The target was an antibiotic biosynthesis monooxygenase from Actinomycetota.

Target sequence: MIIVLGEATAAGSTLDELIAASLAHVRRSRTEPGCLSHDVARDPENPNRLLFTERWADRADLERHFEVPASREFVATVRRCCGDQFAIATYATGDD

Starting nanobody, numbered sequentially along the chain: EVKLVESGGGLVQPGGSLRLSCAASGSLLSFNIIGWYRQTPGKQRDLVADIILYSFKDYGDSVKGRFTISRDNTKNTVYLQMNSLKPEDTAVYYCYGKINPDSEYWGQGTQVTVSS

Predicted structure:
Amino acid sequence: MIIVLGEATAAGSTLDELIAASLAHVRRSRTEPGCLSHDVARDPENPNRLLFTERWADRADLERHFEVPASREFVATVRRCCGDQFAIATYATGDD
Amino acid sequence: EVKLVESGGGLVQPGGSLRLSCAASGSLLSFNIIGWYRQTPGKQRDLVADIILYSFKDYGDSVKGRFTISRDNTKNTVYLQMNSLKPEDTAVYYCYGKINPDSEYWGQGTQVTVSS
């Protein structure tokens, strides 16, 4: 299983666009093969910051997710709304 | 310490091609942004191309259609294929990366000169 932890911080003027795109992205991503969960939340200590938590069955499923055209469009939106204020980290879990 | 090392710069005629390489000392997969900037004397560094979140490739307007960025995760290397080179592409080319929002990593640069 692969865990993905993400963050993206919008400018105040772009926050609503980022939220809408993030909701569409997580809802569509949940329909992809190997997506076990995909969630987004607002950071209560920084209202312009969104936090992402994802679980993928294996690395191959996650890599296919990155190549989906809608996923690429979401990344472009993140870059536009957030500049360089985004990151993800991926972690392989050990045995169950 | 994370290091980015460029190679492949040089002198080339207009219309020619070069391929730049940037080797990362750690895993390339750690970089949320990895790519290339260029700088001419007296100007700010301009985005040439980068790869964002492993999948989205972004290009500066002046190089779109002529340059191609790619990566090889097994070699921890990112490449810039530069085709149809013009004199205005003459610059120092820097590898650039971010692991998180608070980190920036720059290579030392490689000179590209396009001249007859």

All structures and binding effects described here were predicted by computation, not measured.

## Design 1: Pro101 and Asp102

The binder received valine in place of Pro101 and asparagine in place of Asp102, both in CDR3. Pro101 had grazed target Glu7 and residues 84–87, while Asp102 had no stable contact. On this prediction, the swaps would make binding stronger, and the design became the current lead.

Val101 packed against target Glu7, and Asn102 stayed free. Binder Asn32 and Leu53 gained packing around target Ala89, although Asn32 lost its hydrogen bond to the Ile88 backbone. Closer packing may have helped, but neither swap was tested alone.

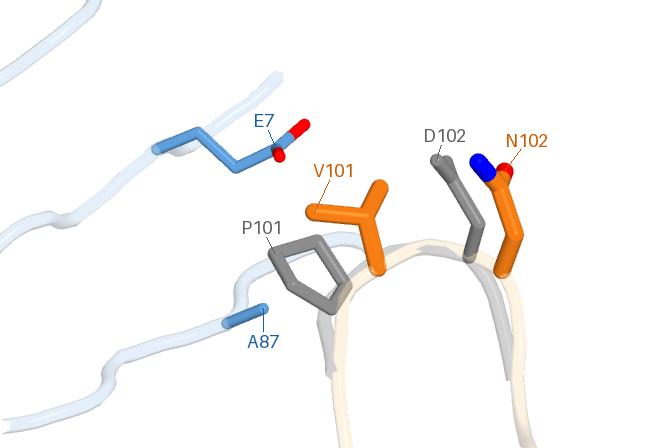
Valine in place of Pro101 and asparagine in place of Asp102 near target Glu7 and Ala87, with the old binder overlaid on the new pose (old side chains gray, new ones orange, target residues blue). In every panel, a dashed line is a polar contact in that particular model; the text follows the consensus of the predictions, so the two can differ.

## Design 2: Asn32

Leucine was tried in place of Asn32, a CDR1 residue resting against target Ile88 and Ala89. The modelled complex was far less stable. No reliable pose emerged, perhaps because leucine could not supply the polar amide suited to the backbone of this target strand.

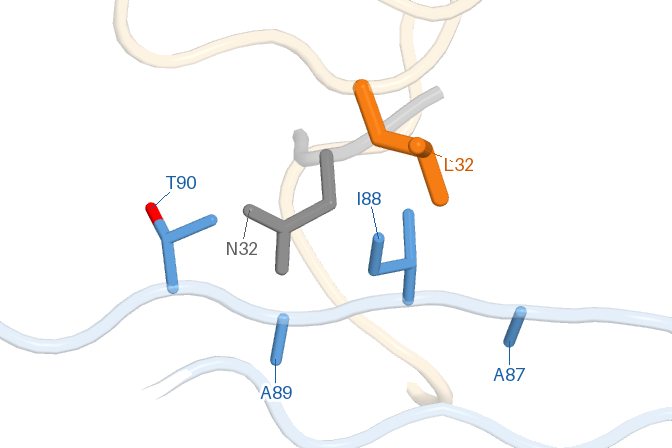
Leucine in place of Asn32, beside target residues 87–90.

## Design 3: Leu53, Phe56 and Asn100

This design had isoleucine in place of Leu53, leucine in place of Phe56 and histidine in place of Asn100. Leu53 had packed against target Phe66 and residues 88–90, Phe56 had met Phe66, and Asn100 had brushed Ala87. The predicted complex seemed about as tightly bound, and the current lead was kept.

Most contacts survived. Ile53 lost target Ala89, while binder Tyr54 gained Leu62 and Glu63. Both CDR2 swaps retained hydrophobic side chains, which probably preserved the fit.

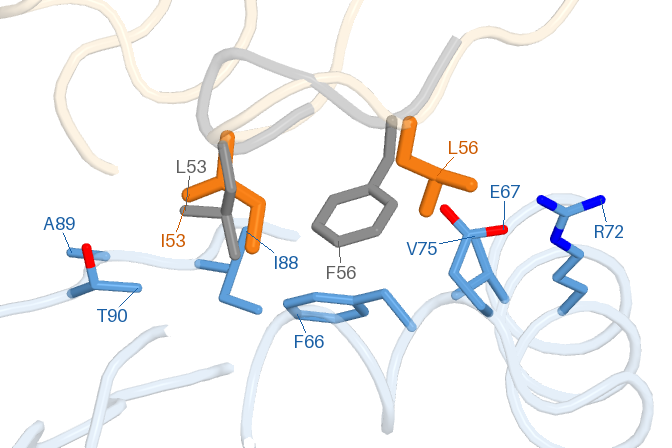
Isoleucine in place of Leu53 and leucine in place of Phe56, near target Phe66, Val75 and Ile88.

## Design 4: Asp50

Tyrosine was put in place of Asp50, which had formed a salt bridge from CDR2 to target Arg79. The predicted interaction was severely undermined. The binder could not be placed with confidence, probably because a bulky, neutral ring had displaced the arginine's charged partner.

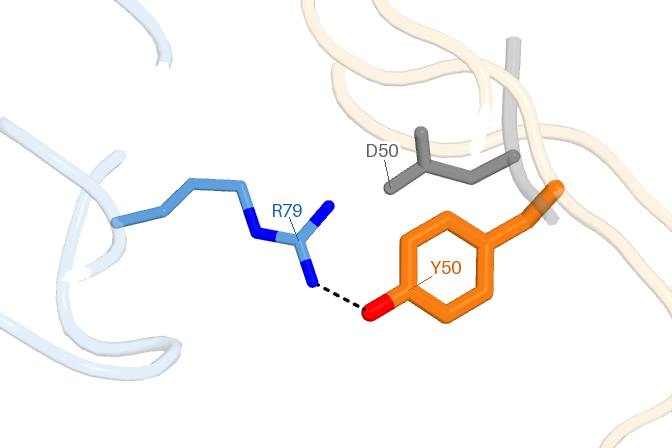
Tyrosine in place of Asp50, beside target Arg79.

## Design 5: Asn32

Phenylalanine was tried in place of Asn32, which lay against target Ile88 and Ala89. Of the two, the current lead was the better predicted binder.

The pose shifted as Phe32 settled on target residues 86–88. Binder Ile52 and Tyr54 gained contacts, but Leu47 lost target Arg79, and Leu53 lost Ala89 and Thr90. Together with the leucine result, this suggested that a small polar residue suited position 32 better than a hydrophobic one.

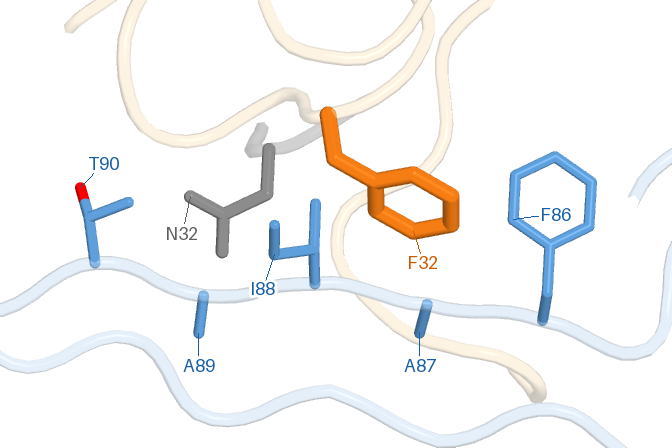
Phenylalanine in place of Asn32, along target residues 86–90.

## Design 6: Leu53

This design carried arginine in place of Leu53, which had packed on target Phe66 and residues 88–90. The swap was predicted to make binding much weaker. No dependable pose was found, consistent with the cost of burying a charge against a largely hydrophobic patch.

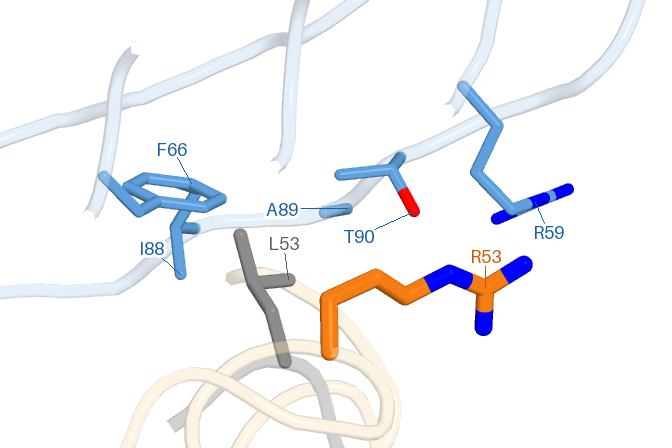
Arginine in place of Leu53, near target Arg59, Phe66 and Ile88.

## Design 7: Ile33, Phe56 and Val101

The swaps were methionine in place of Ile33, histidine in place of Phe56 and alanine in place of Val101. The old residues had touched target Phe86, Phe66 and Glu7, respectively. With these changes, the modelled complex was less stable, and the current lead stood.

In a shifted pose, Met33 added target Asp84, His56 moved to Val75 and Ala76, and Ala101 only skimmed Ala87. Binder Leu53 also left target Phe66. Lost packing on Phe66 and Glu7 may have outweighed gains elsewhere, though no single swap could be blamed.

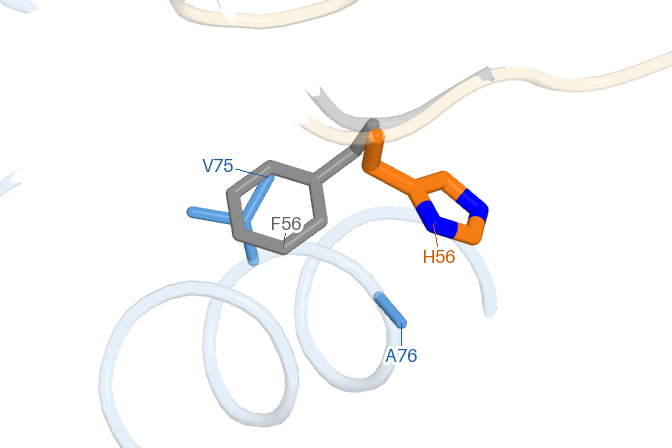
Histidine in place of Phe56 near target Val75 and Ala76, with the old binder overlaid on the new pose.

## Design 8: Leu53, Asp58 and Lys98

The binder received tyrosine in place of Leu53, threonine in place of Asp58 and glycine in place of Lys98. Leu53 had covered the target's Phe66–Ile88 patch, and Asp58 had formed a salt bridge with Arg79. Lys98 had hydrogen-bonded to the backbone of target Asp84 and Phe86 and packed on Ala87.

The predicted complex seemed far more loosely bound and had no reliable pose. Removing the salt bridge, removing the hydrogen bonds or burying a hydroxyl could each have contributed.

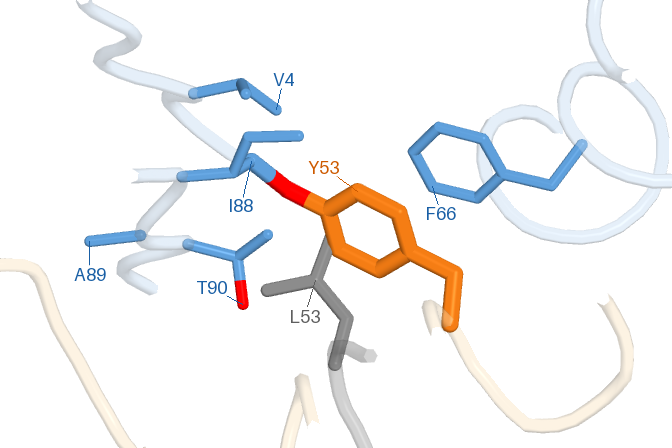
Tyrosine in place of Leu53, near target Val4, Phe66 and Ile88.

## Design 9: Leu53 and Lys57

Phenylalanine in place of Leu53 was paired with arginine in place of Lys57. Leu53 had rested on target Phe66 and residues 88–90, while Lys57 had grazed Arg72. The predicted interaction was roughly preserved, and the current lead remained.

The pose shifted, bringing Phe53 onto target Val75 and residues 86–88 and leaving Arg57 without a stable partner. Binder Asn32 regained its hydrogen bond to target Ile88, while Phe56 lost Phe66. Position 53 apparently tolerated a larger hydrophobic group by trading contacts.

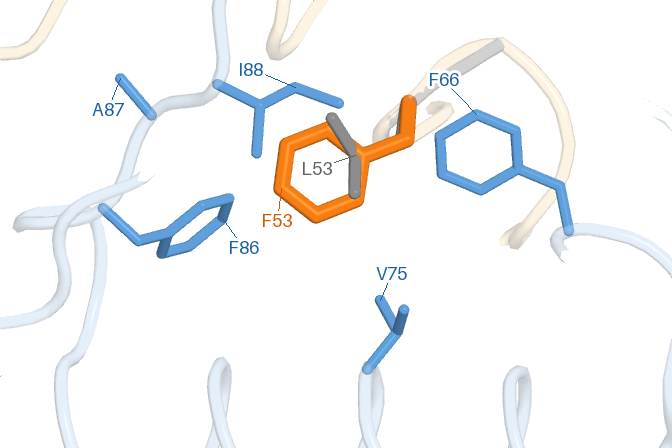
Phenylalanine in place of Leu53 near target Val75, Phe86 and Ile88, with the old binder overlaid on the new pose.

## Design 10: Asp50, Lys57 and Lys98

This design had histidine in place of Asp50, glutamine in place of Lys57 and tryptophan in place of Lys98. Asp50 had paired with target Arg79, Lys57 had brushed Arg72, and Lys98 had bonded to the Asp84 and Phe86 backbone. The current lead was by far the better predicted binder.

The variant gave no trustworthy pose. Losing the polar anchors at positions 50 and 98 was a likely cause, but their effects could not be separated.

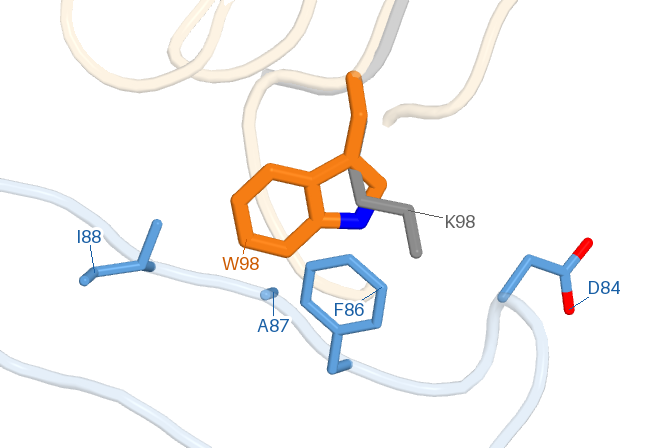
Tryptophan in place of Lys98 near target Asp84, Phe86 and Ala87, with the variant overlaid on the earlier pose.

## Design 11: Tyr54

Phenylalanine was put in place of Tyr54, a CDR2 residue in marginal contact with target Arg59 and Thr90. On this prediction, the swap would strengthen binding, and it joined the current lead.

Phe54 packed against target Arg59, Leu62, Glu63 and Thr90. Without its hydroxyl, the ring probably sat more easily against the leucine and the nonpolar parts of the neighboring helix side chains.

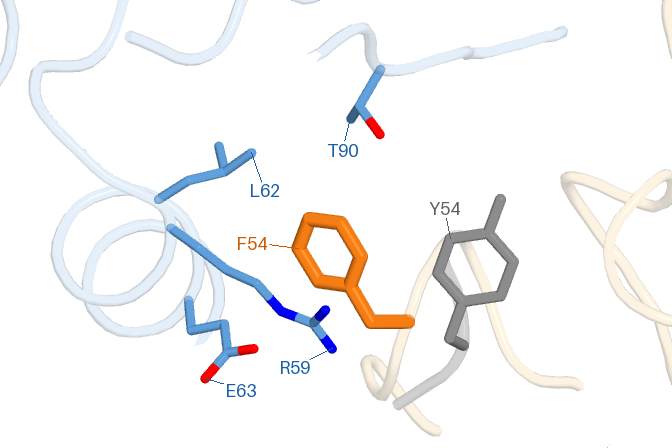
Phenylalanine in place of Tyr54, beside target Arg59, Leu62, Glu63 and Thr90.

## Design 12: Asp58 and Tyr96

Alanine in place of Asp58 was combined with leucine in place of Tyr96. Asp58 had formed a salt bridge with target Arg79, and Tyr96 had skimmed Asp84. The modelled complex was less stable, so neither swap was kept.

Ala58 hardly reached target Arg79, Leu96 had no lasting contact, and binder Phe54 lost target Thr90. The missing salt bridge was the likeliest cause, although it was not isolated.

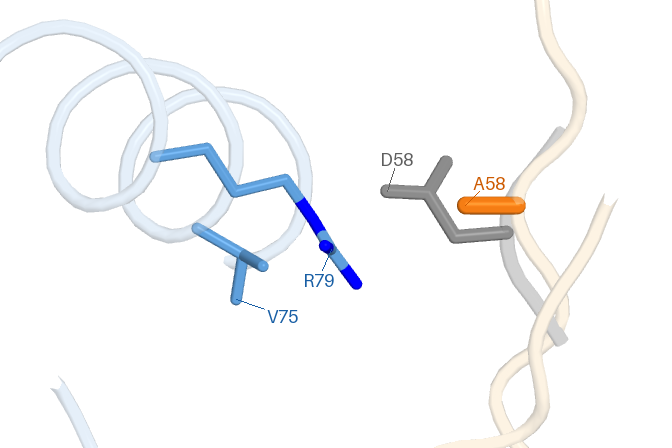
Alanine in place of Asp58, near target Val75 and Arg79.

## Design 13: Glu104

Valine was tried in place of Glu104, whose negative charge in CDR3 lay close to target Asp84. The predicted complex seemed more tightly bound, and the design became the current lead. Val104 made no stable contact, so the gain probably came from relieving charge repulsion.

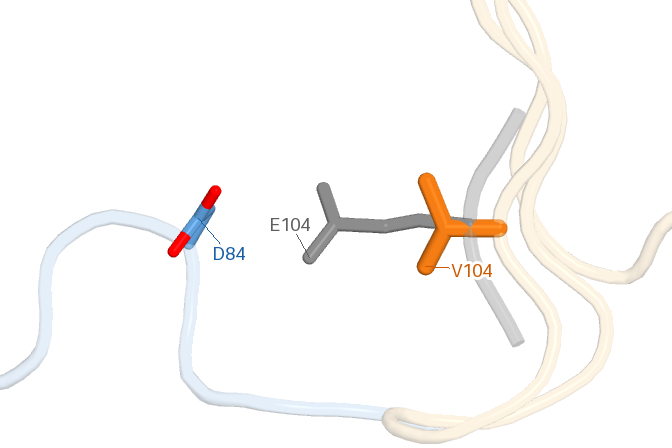
Valine in place of Glu104, near target Asp84.

## Design 14: Leu29

This design carried serine in place of Leu29, a CDR1 residue with no lasting target contact. The predicted interaction was essentially preserved, and the current lead was retained. Ser29 also stayed clear of the target, which probably explained the lack of effect.

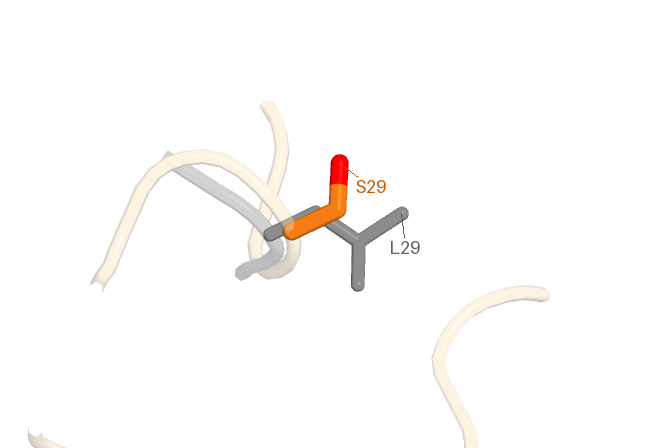
Serine in place of Leu29, with no target residue close enough to draw.

## Design 15: Ile34, Asn100 and Ser103

The binder received valine in place of Ile34, threonine in place of Asn100 and leucine in place of Ser103. Only Asn100 had touched the target, lightly, at Ala87. The variant was a better predicted binder than the current lead, and all three swaps were carried forward.

Thr100 still only grazed target Ala87, Val34 and Leu103 stayed free, and binder Leu53 lost target Ala89. The contacts did not explain the gain.

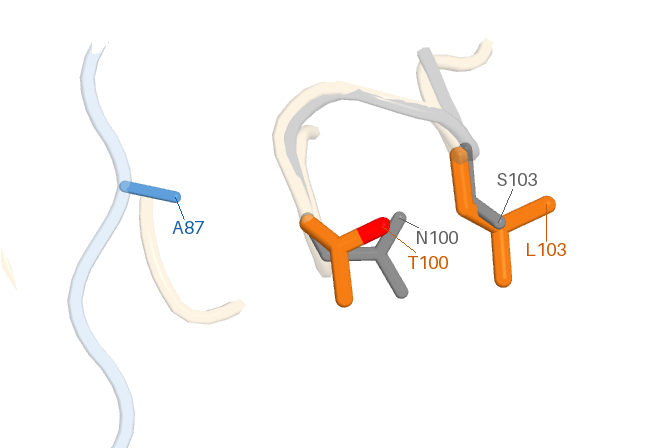
Threonine in place of Asn100 and leucine in place of Ser103, with target Ala87.

## Design 16: Lys98

Isoleucine was put in place of Lys98, which had hydrogen-bonded from CDR3 to the backbone of target Asp84 and Phe86. On this prediction, the swap would make binding far weaker, and it was not kept.

Ile98 packed on target Ala87, but the hydrogen bonds were gone. So were those from binder Asn32 to target Ile88 and from binder Lys57 to target Arg72, along with Val101's packing on target Gln85. The lysine's amino group apparently anchored the wider interface, consistent with the earlier glycine and tryptophan designs.

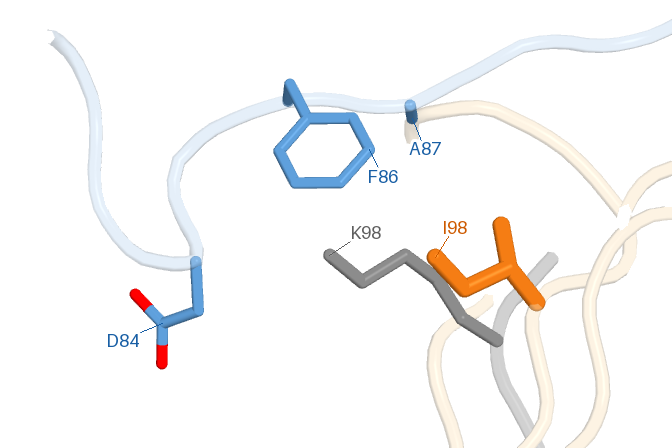
Isoleucine in place of Lys98, beside target Asp84, Phe86 and Ala87.

## Final design

Design 15 was the best overall. It carried Val34, Phe54, Thr100, Val101, Asn102, Leu103 and Val104, had a confidently modelled interface, and was predicted to bind far better than the starting nanobody.

Final sequence: EVKLVESGGGLVQPGGSLRLSCAASGSLLSFNIVGWYRQTPGKQRDLVADIILFSFKDYGDSVKGRFTISRDNTKNTVYLQMNSLKPEDTAVYYCYGKITVNLVYWGQGTQVTVSS

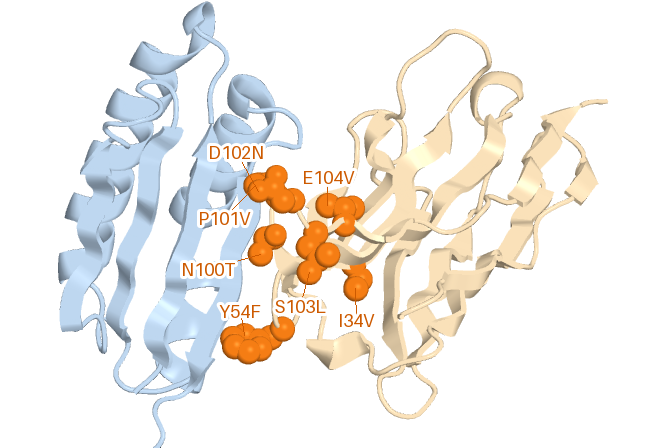
The final complex, with the target pale blue, the binder pale orange and side chains that differ from the start as orange spheres.

## What the predictions favored

The predictions favored keeping the binder's polar anchors. Asp50 and Asp58 paired with target Arg79, Lys98 bonded to the backbone of target Asp84 and Phe86, and Asn32 bonded to that of target Ile88.

Around these, they favored hydrophobic packing. Leucine at binder position 53 and phenylalanine at 56 covered target Phe66, with isoleucine or phenylalanine at 53 and leucine at 56 tolerated in combined swaps. Phenylalanine suited position 54, against target Arg59, Leu62 and Glu63, better than tyrosine. Binder Ile33 and Val101 rested on target Phe86, with Val101 also reaching Glu7 and Gln85.

The predictions argued against replacing the anchors, particularly with hydrophobic or bulky side chains, against arginine at binder position 53, and against a negative charge at position 104, near target Asp84.